# A minibinder against an antirestriction protein

The target was an antirestriction protein from Enterobacteriaceae, or possibly one domain of it: MKDASVVLTKEATTDLGRIFFQTMLFQHYCDYANSACIEFMKRFSDDYEEGFWRYYKVGQNSGFMCPDTDNFYYFELSNYFSGKVSSEAAGIIVTLYILQTCFDDAYKNKDSELCDHFREAIDTLKDYAATIDESGSIFRAID

The starting design was a helical minibinder of 64 residues: MTREEEVLADLRRTYGDRLFELAAAQYKKDKASGLVTEADDRAEMAENGFNPEQVDAFMAFLKQ

This is the structural model for those sequences.
């Protein structure tokens, strides 16, 4: 059952806003996250062409990034998910994988405040993902 | 250390030196363009979870 609170999305539309978004979400992992999202798309979708990305704030402390295109992407992931997803769904999938990696590293480094941040960000983005039409594909992709 | 310096040090610890580098460079571009106001910048910080003290400190940093 989704949270009674409305999970709102808002696109960052200025370059400074995108910088603040990235650093709020990924903290000091933001350079890694910017590289990793591109590498994820290249590795798991032959359809991906490099380009600009859009950034969406989700709730207070979460969000996702996605390719700035109208394309659909065919993913073949290591967990045997294969399917065609919109740019938004692809971005949510990629962002969840990156956030999990950031959480794992923060945990390894015993940084409890960052662990709490990434756990909250992951949970909030999943709550949002559960509300959209592509939720089935997203949750199979991140399983 | 001044309170402003403490606030900036905490922000740098949380978000890393990269935020400061990228934001400072972008701020200079935005001022040169004339298309972005200080009110816009403050609103972006607030929307990204900066409390008013953090907004004031970071704006002072950007204006250096």
């Amino acid at each position: 059952m989704k949270d009674a609170s409305v999970v709102l999305t808002k696109e960052a539309t200025t370059d400074l806003g995108r910088i603040f978004f990235q650093t709020m979400l990924f903290q000091h992992y933001c350079d890694y996250a910017n590289s990793a999202c591109i590498e994820f798309m290249k590795r798991f979708s032959d359809d991906y062409e490099e380009g600009f990305w859009r950034y969406y704030k989700v709730g207070q402390n979460s969000g996702f990034m996605c390719p700035d295109t109208d394309n659909f992407y065919y993913f073949e992931l290591s967990n045997y998910f294969s399917g065609k997803v919109s740019s938004e769904a692809a971005g949510i999938i990629v962002t969840l994988y990156i956030l999990q990696t950031c959480f794992d590293d923060a945990y390894k480094n015993k940084d409890s405040e960052l662990c709490d941040h990434f756990r909250e960000a992951i949970d909030t983005l999943k709550d949002y993902a559960a509300t959209i039409d592509e939720s089935g594909s997203i949750f199979r992709a991140i399983d | 250390m001044t309170r402003e310096e403490e606030v900036l040090a905490d922000l740098r610890r949380t978000y890393g030196d990269r935020l400061f580098e990228l934001a400072a460079a972008q701020y200079k571009k935005d001022k040169a363009s004339g298309l972005v106001t200080e009110a816009d910048d403050r609103a972006e910080m607030a929307e990204n979870g900066f409390n008013p003290e953090q907004v004031d400190a970071f704006m002072a940093f950007l204006k250096q």

All structures and the effects of all swaps were inferred by computation, and none was measured.

## The site

The binder covered a helical stretch of the target bearing the nonpolar side chains L16, I19, F20 and M24. Target F20 was surrounded by binder L19, M45, N48, F50 and F58. Nearby, binder Q26 lay across target D15, L16 and I19, while binder Y15, L22 and D41 met target M24, I19 and L16, respectively.

Polar contacts bordered this patch. Binder R18 formed a salt bridge with target D31, and binder E44 a hydrogen bond with target T14. Binder E47 paired with target K10 and made a backbone hydrogen bond to target K57.

Each mutant was made from the running best, initially the starting design, and compared with it.

## D41N+E44D

Two conservative swaps altered binder helix 3, where D41 had rested on target L16, and E44 had hydrogen-bonded to target T14 and touched target G17. The model suggested that the pair left affinity about where it was, and neither swap was kept.

Binder N41 only grazed target L16, while binder D44 retained the contacts of the glutamate and added target F20. Binder Y15 left target M24. Small gains and losses may have cancelled.

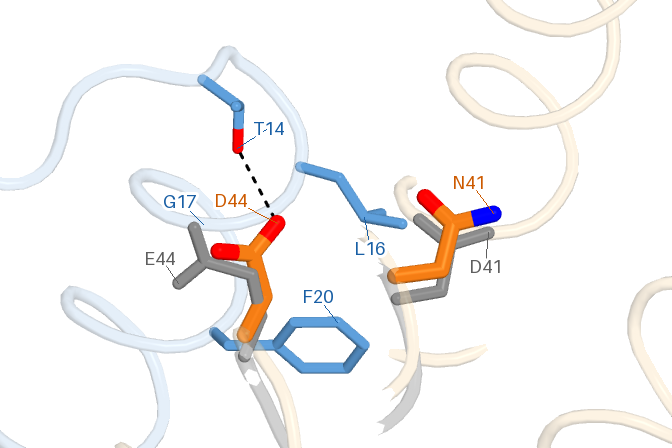
D41N+E44D beside target T14, L16, G17 and F20, with old side chains in gray, new ones in orange and target residues in blue. The close-ups each come from a single predicted structure, whose polar contacts are dashed; the description keeps to bonds found in a majority of the models.

## D30W

Binder D30, in helix 2, had only brushed target L16 before it was exchanged for tryptophan. Relative to the running best, D30W made the predicted interaction much weaker.

The mutant could not be placed reliably on the target, so its contacts were unknown. The large indole may have found too little room at this edge of the interface.

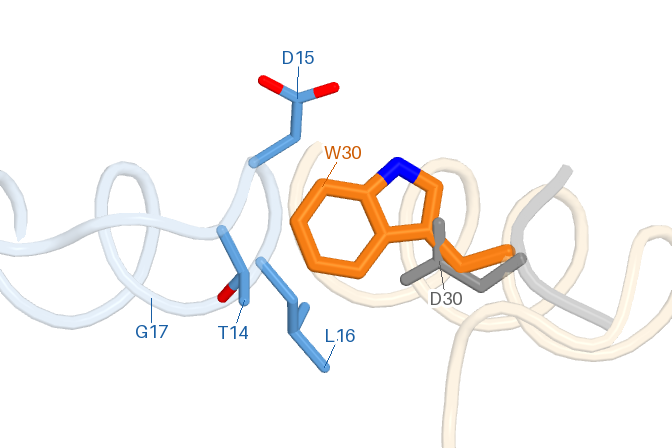
D30W laid onto the earlier design's pose, near target T14, D15, L16 and G17.

## R18H

Histidine replaced binder R18, the helix 2 residue that formed the salt bridge with target D31. For this mutant, predicted binding deteriorated.

Binder H18 still reached target D31, but through a hydrogen bond, and binder Y15 lost its contact with target M24. Histidine is shorter than arginine and mostly neutral, which probably made it a poorer partner for the carboxylate.

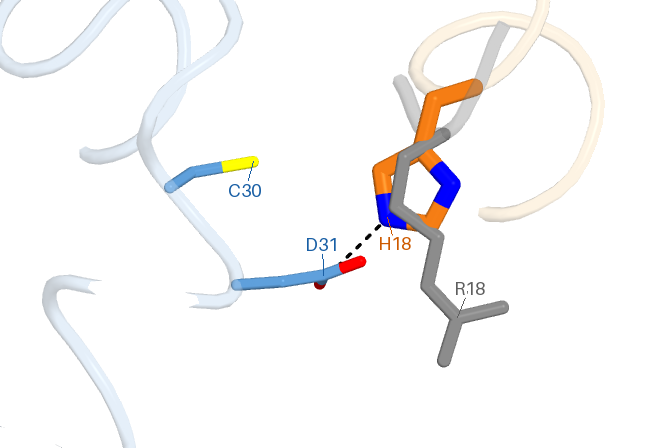
R18H with target C30 and D31.

## A23D

Binder A23, in helix 2, lay just within reach of target L16 and I19 and was changed to aspartate. Under A23D, computed affinity went down.

No dependable model of the complex emerged. A plausible cause was the cost of stripping water from a carboxylate beside two hydrocarbon side chains that could offer it no hydrogen bonds.

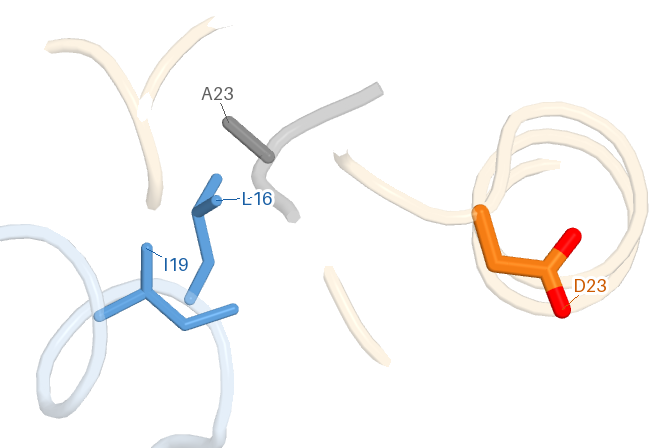
A23D superimposed on the earlier design's pose, beside target L16 and I19.

## F58W

In helix 4, binder F58 leaned against target F20, and this swap enlarged its ring to an indole. The model estimated that F58W did not appreciably change binding, so the phenylalanine stayed.

Binder W58 met the same target residue, while binder E44 lost its hydrogen bond to target T14. The position apparently accepted a larger aromatic group, but the added surface found no new partner.

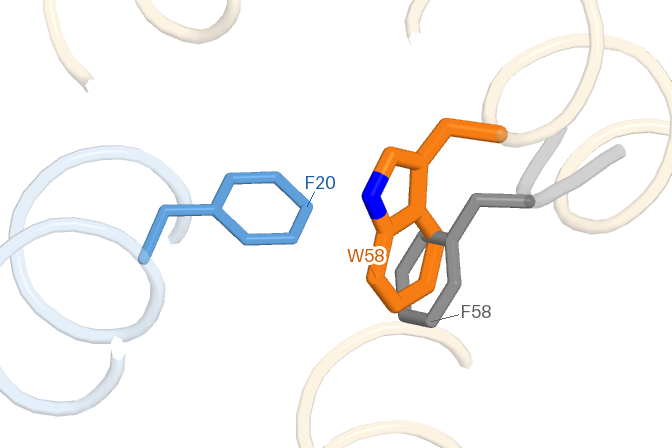
F58W with target F20.

## Q26H+F58M

Binder Q26, which spanned target D15, L16 and I19 from helix 2, became histidine, and binder F58, a neighbor of target F20, became methionine. When both were introduced into the running best, predicted binding declined.

The binder's placement became uncertain. Either a poorer fit at position 26 or the loss of the aromatic ring at 58 could have been responsible, and the paired swaps could not separate the two.

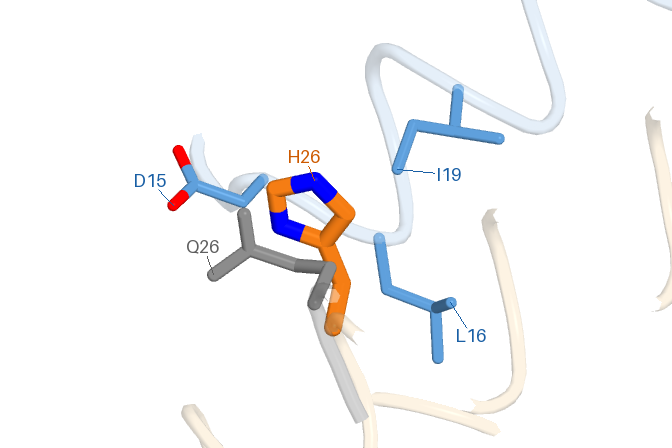
The Q26H swap with target D15, L16 and I19.

## L19A

Binder L19, in helix 2, sat against target F20 and T23 and was trimmed to alanine. The model suggested that this left affinity lower than before.

Binder A19 touched only target T23. Binder Q26 gained a hydrogen bond to target D15, but binder D30 came close to that same acidic residue. The hydrogen bond from binder E44 to target T14 and the salt bridge from binder E47 to target K10 were lost. Removing nonpolar bulk beside target F20 probably loosened the wider fit.

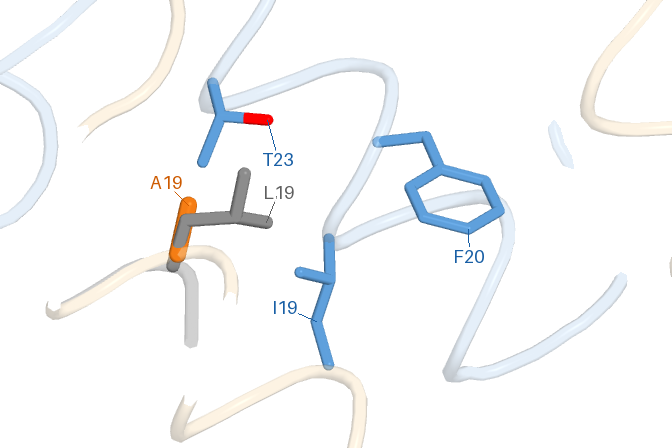
L19A with target I19, F20 and T23.

## A23R

Arginine was next placed at binder position 23, where alanine had made glancing contact with target L16 and I19. Relative to the running best, A23R made the modelled interaction weaker.

As with aspartate, no trustworthy arrangement was obtained. Since both signs of charge fared poorly, the likelier problem was placing a larger, charged group against a nonpolar surface.

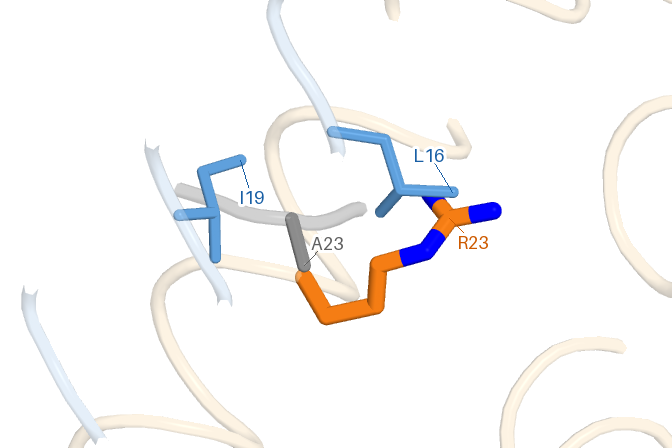
A23R with target L16 and I19.

## D41I

Isoleucine replaced binder D41, the acidic helix 3 residue resting on target L16. Here predicted binding improved, and the mutant became the running best.

Binder I41 contacted both L16 and F20 of the target. Binder E44 also reached target F20, and binder N48 reached target F21, although binder Y15 left target M24. A branched hydrocarbon probably suited this oily patch better than a carboxylate. The earlier asparagine had removed the charge without evident benefit, hinting that nonpolar surface mattered, though it had been tested only alongside E44D.

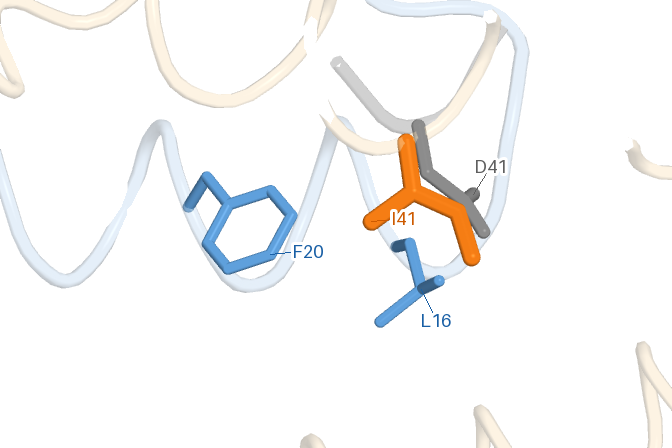
D41I with target L16 and F20.

## I41F

The newly installed binder I41, lying against target L16 and F20, was changed to phenylalanine. Under I41F, expected affinity went down, and isoleucine was retained.

Binder F41 kept target L16 but missed target F20, and binder N48 lost target F21. Hydrophobicity alone seemed insufficient, as the flat ring presumably fitted this space less well than the compact, branched chain.

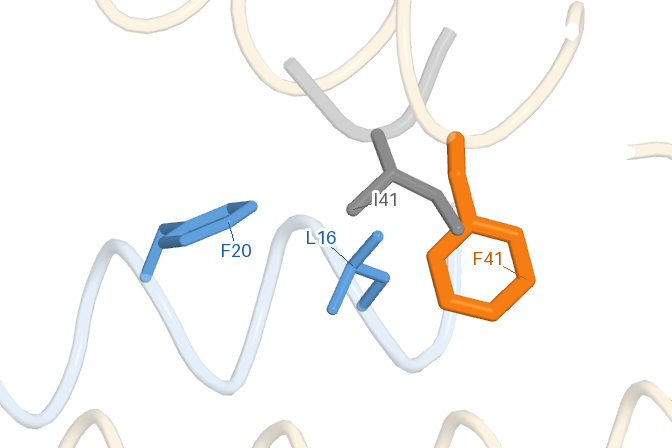
I41F with target L16 and F20.

## E44Y

Binder E44, in helix 3, now hydrogen-bonded to target T14 and lay against target G17 and F20. The model estimated that replacing it with tyrosine diminished binding.

Binder Y44 preserved the hydrogen bond and spread over target T14, L16, G17 and F20, and binder V36 settled against target L16. However, binder L19 traded target F20 for target I19, binder L22 lost target I19, and binder N48 lost target F21. The ring may have won its local contacts by disturbing better packing elsewhere.

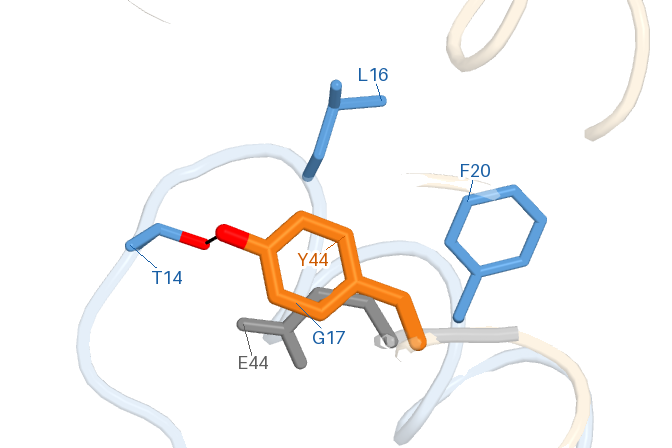
E44Y with target T14, L16, G17 and F20.

## R18E

This swap reversed the charge of binder R18, which both lay against target D31 and formed a salt bridge with it. When R18E was introduced into the running best, predicted binding declined sharply.

Binder E18 put a negative charge close to target D31, and binder I41 lost target F20. Together with R18H, this suggested an electrostatic order of preference: positive first, then neutral, then negative.

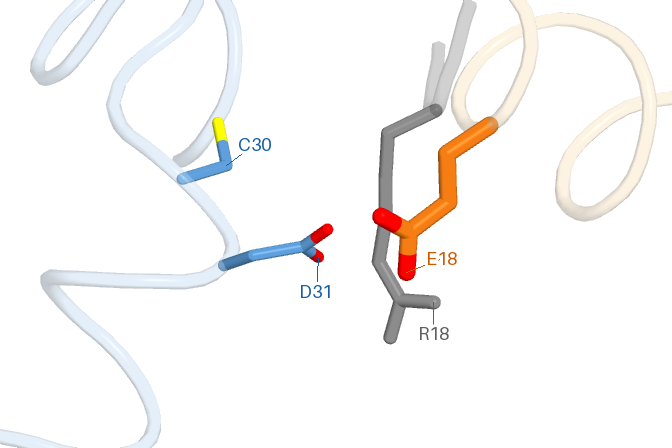
R18E with target C30 and D31.

## L19I

Binder L19, in contact with target F20 and T23, was exchanged for its isomer isoleucine. The model suggested that L19I left affinity lower than before.

The new side chain touched target T23 and C30 but no longer target F20, which also lost its contact with binder I41. Moving the branch toward the backbone apparently redirected the side chain. Like alanine, isoleucine failed to reach the target's central ring.

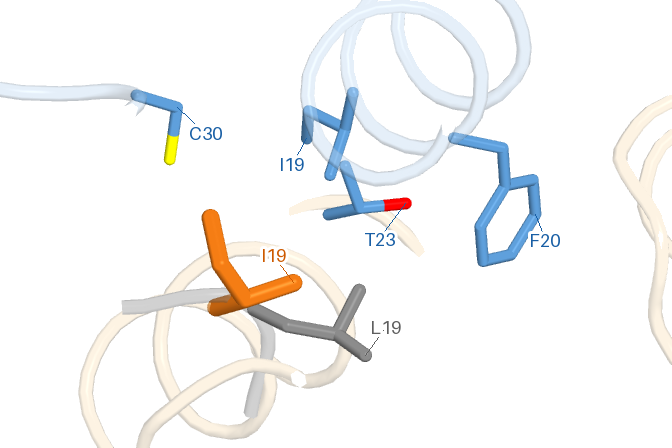
L19I with target I19, F20, T23 and C30.

## Q26W

Tryptophan replaced binder Q26, which lay across target D15, L16 and I19. Relative to the running best, Q26W made the computed interaction far weaker.

Binder W26 retained target D15 and L16 but lost target I19. That loss hardly explained so large a decline, although a rigid indole might have followed this partly polar surface less well than a slender, flexible glutamine.

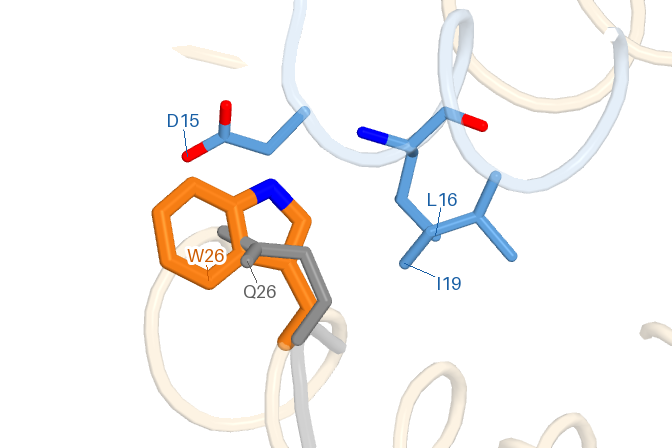
Q26W with target D15, L16 and I19.

## L19F+S33N

Two swaps were combined in binder helix 2, at L19, which touched target F20 and T23, and at S33, which had no persistent partner on the target. For this pair, predicted binding improved, and both swaps joined D41I in the running best.

Binder F19 covered target I19, F20 and T23, while binder N33 still made no lasting contact. Binder L22 lost target I19, and binder D30 approached the like charge of target D15. The broader packing of the ring was a plausible source of the gain, but neither swap was tested alone, so neither could be given the credit.

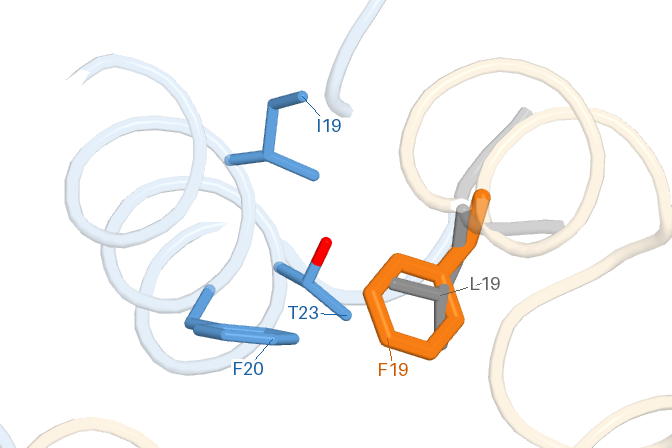
The L19F swap with target I19, F20 and T23.

## V36S

Binder V36, in the loop between helices 2 and 3, skimmed target L16 and was changed to serine. Under V36S, predicted affinity went up, and the swap was carried forward.

Binder S36 had no consistent contact with the target, and binder R18 lost its packing against target D31 while keeping the salt bridge. These contacts did not explain the gain. A small polar residue may simply have suited the loop better.

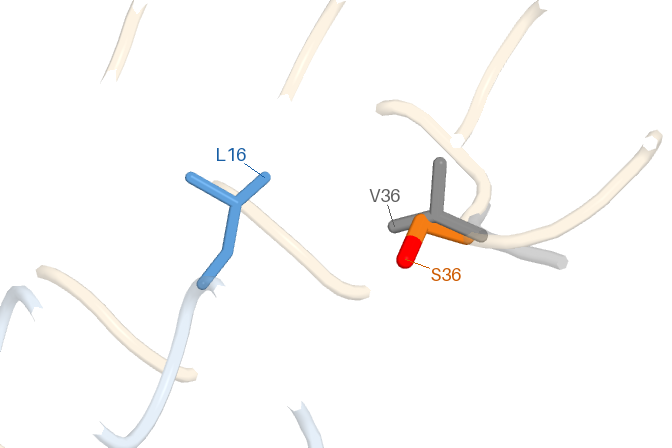
V36S with target L16.

## M45I

Binder M45 reached from helix 3 to target F20 and was replaced by isoleucine. The model estimated that M45I greatly diminished binding.

Binder I45 still touched target F20, and binder L22 regained target I19, but binder I41 lost target F20 and binder N48 lost target F21. Both losses lay about one helical turn from the swap, suggesting that a shorter, branched residue seated helix 3 less well than flexible methionine.

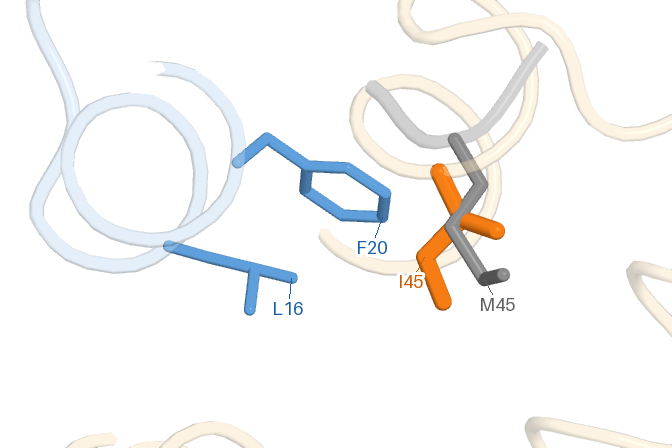
M45I near target L16 and F20, with the old binder laid onto the new pose.

## F50Y

Binder F50, in the loop after helix 3, also rested on target F20, and this swap added a hydroxyl to its ring. When F50Y was introduced into the running best, modelled binding declined steeply.

Binder Y50 stayed against target F20 and formed a hydrogen bond with target T23, while binder N48 lost target F21. The new bond may not have repaid the cost of dehydrating and accommodating a hydroxyl in the nonpolar cluster.

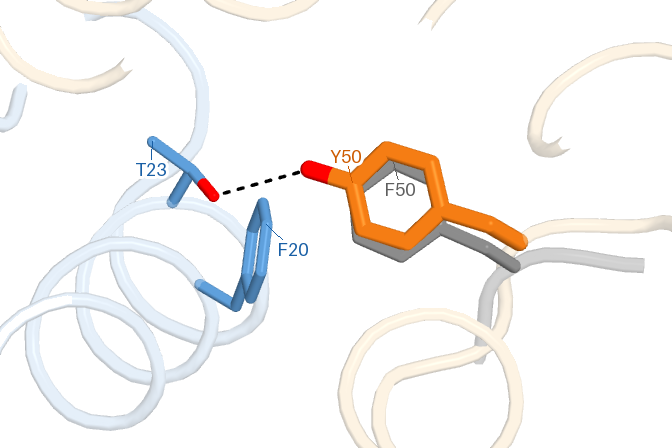
F50Y with target F20 and T23.

## I41F again

Phenylalanine again replaced binder I41, still against target L16 and F20, but now with L19F, S33N and V36S present. The model suggested that I41F left affinity much lower than before.

This time binder F41 touched both target residues, and binder Y15 regained target M24. Losing target F20 therefore could not explain both I41F results. In each, binder N48 parted from target F21, consistent with a bulky ring shifting helix 3.

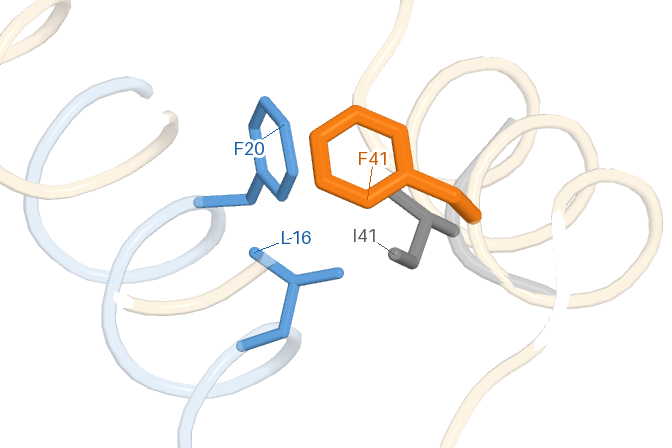
I41F in this later background, with target L16 and F20.

## The resulting design

The best design overall carried D41I+L19F+S33N+V36S: MTREEEVLADLRRTYGDRFFELAAAQYKKDKANGLSTEADIRAEMAENGFNPEQVDAFMAFLKQ

It was predicted to bind far better than the starting design, and its interface was modelled with confidence. Binder F19, I41, M45, N48, F50 and F58 enclosed target F20. Binder N48 also met target F21 and M24, and binder Y15 lay against target T23 and Q27.

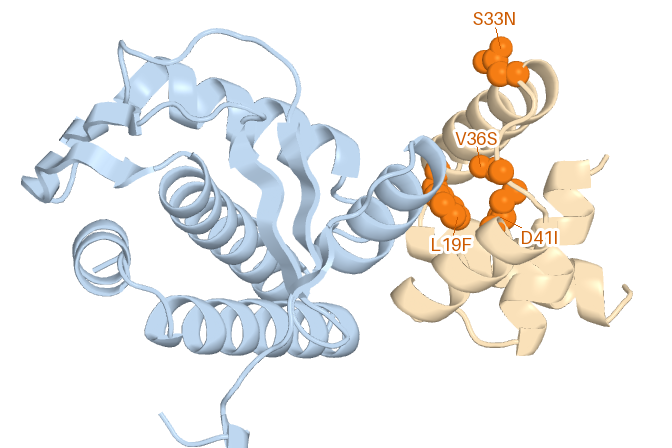
The whole final complex, with the target in pale blue, the binder in pale orange and side chains that differ from the start as orange spheres.

## What the target wanted from a binder

The predictions favored a closely fitted, largely nonpolar cradle for target F20, extending to target L16 and I19. In the binder, this meant isoleucine at 41, methionine at 45, phenylalanine at 50, and an aromatic ring at 58, where phenylalanine and tryptophan fared alike. Position 19 did best with a side chain that reached target F20, either leucine or the phenylalanine introduced with S33N.

At the rim, the predictions favored arginine at binder position 18 opposite target D31, glutamine at 26, alanine at 23 and serine at 36. The best design also retained binder E44 against target T14 and binder E47 against target K10, although the latter was never varied.

The predictions disfavored an acid at binder position 18, either charge at 23, alanine or isoleucine at 19, isoleucine at 45, a ring hydroxyl at 50, and bulky aromatics at 26, 30, 41 or 44. Added contacts offered no assurance of better predicted binding, particularly when they disturbed the packing around target F20 and F21.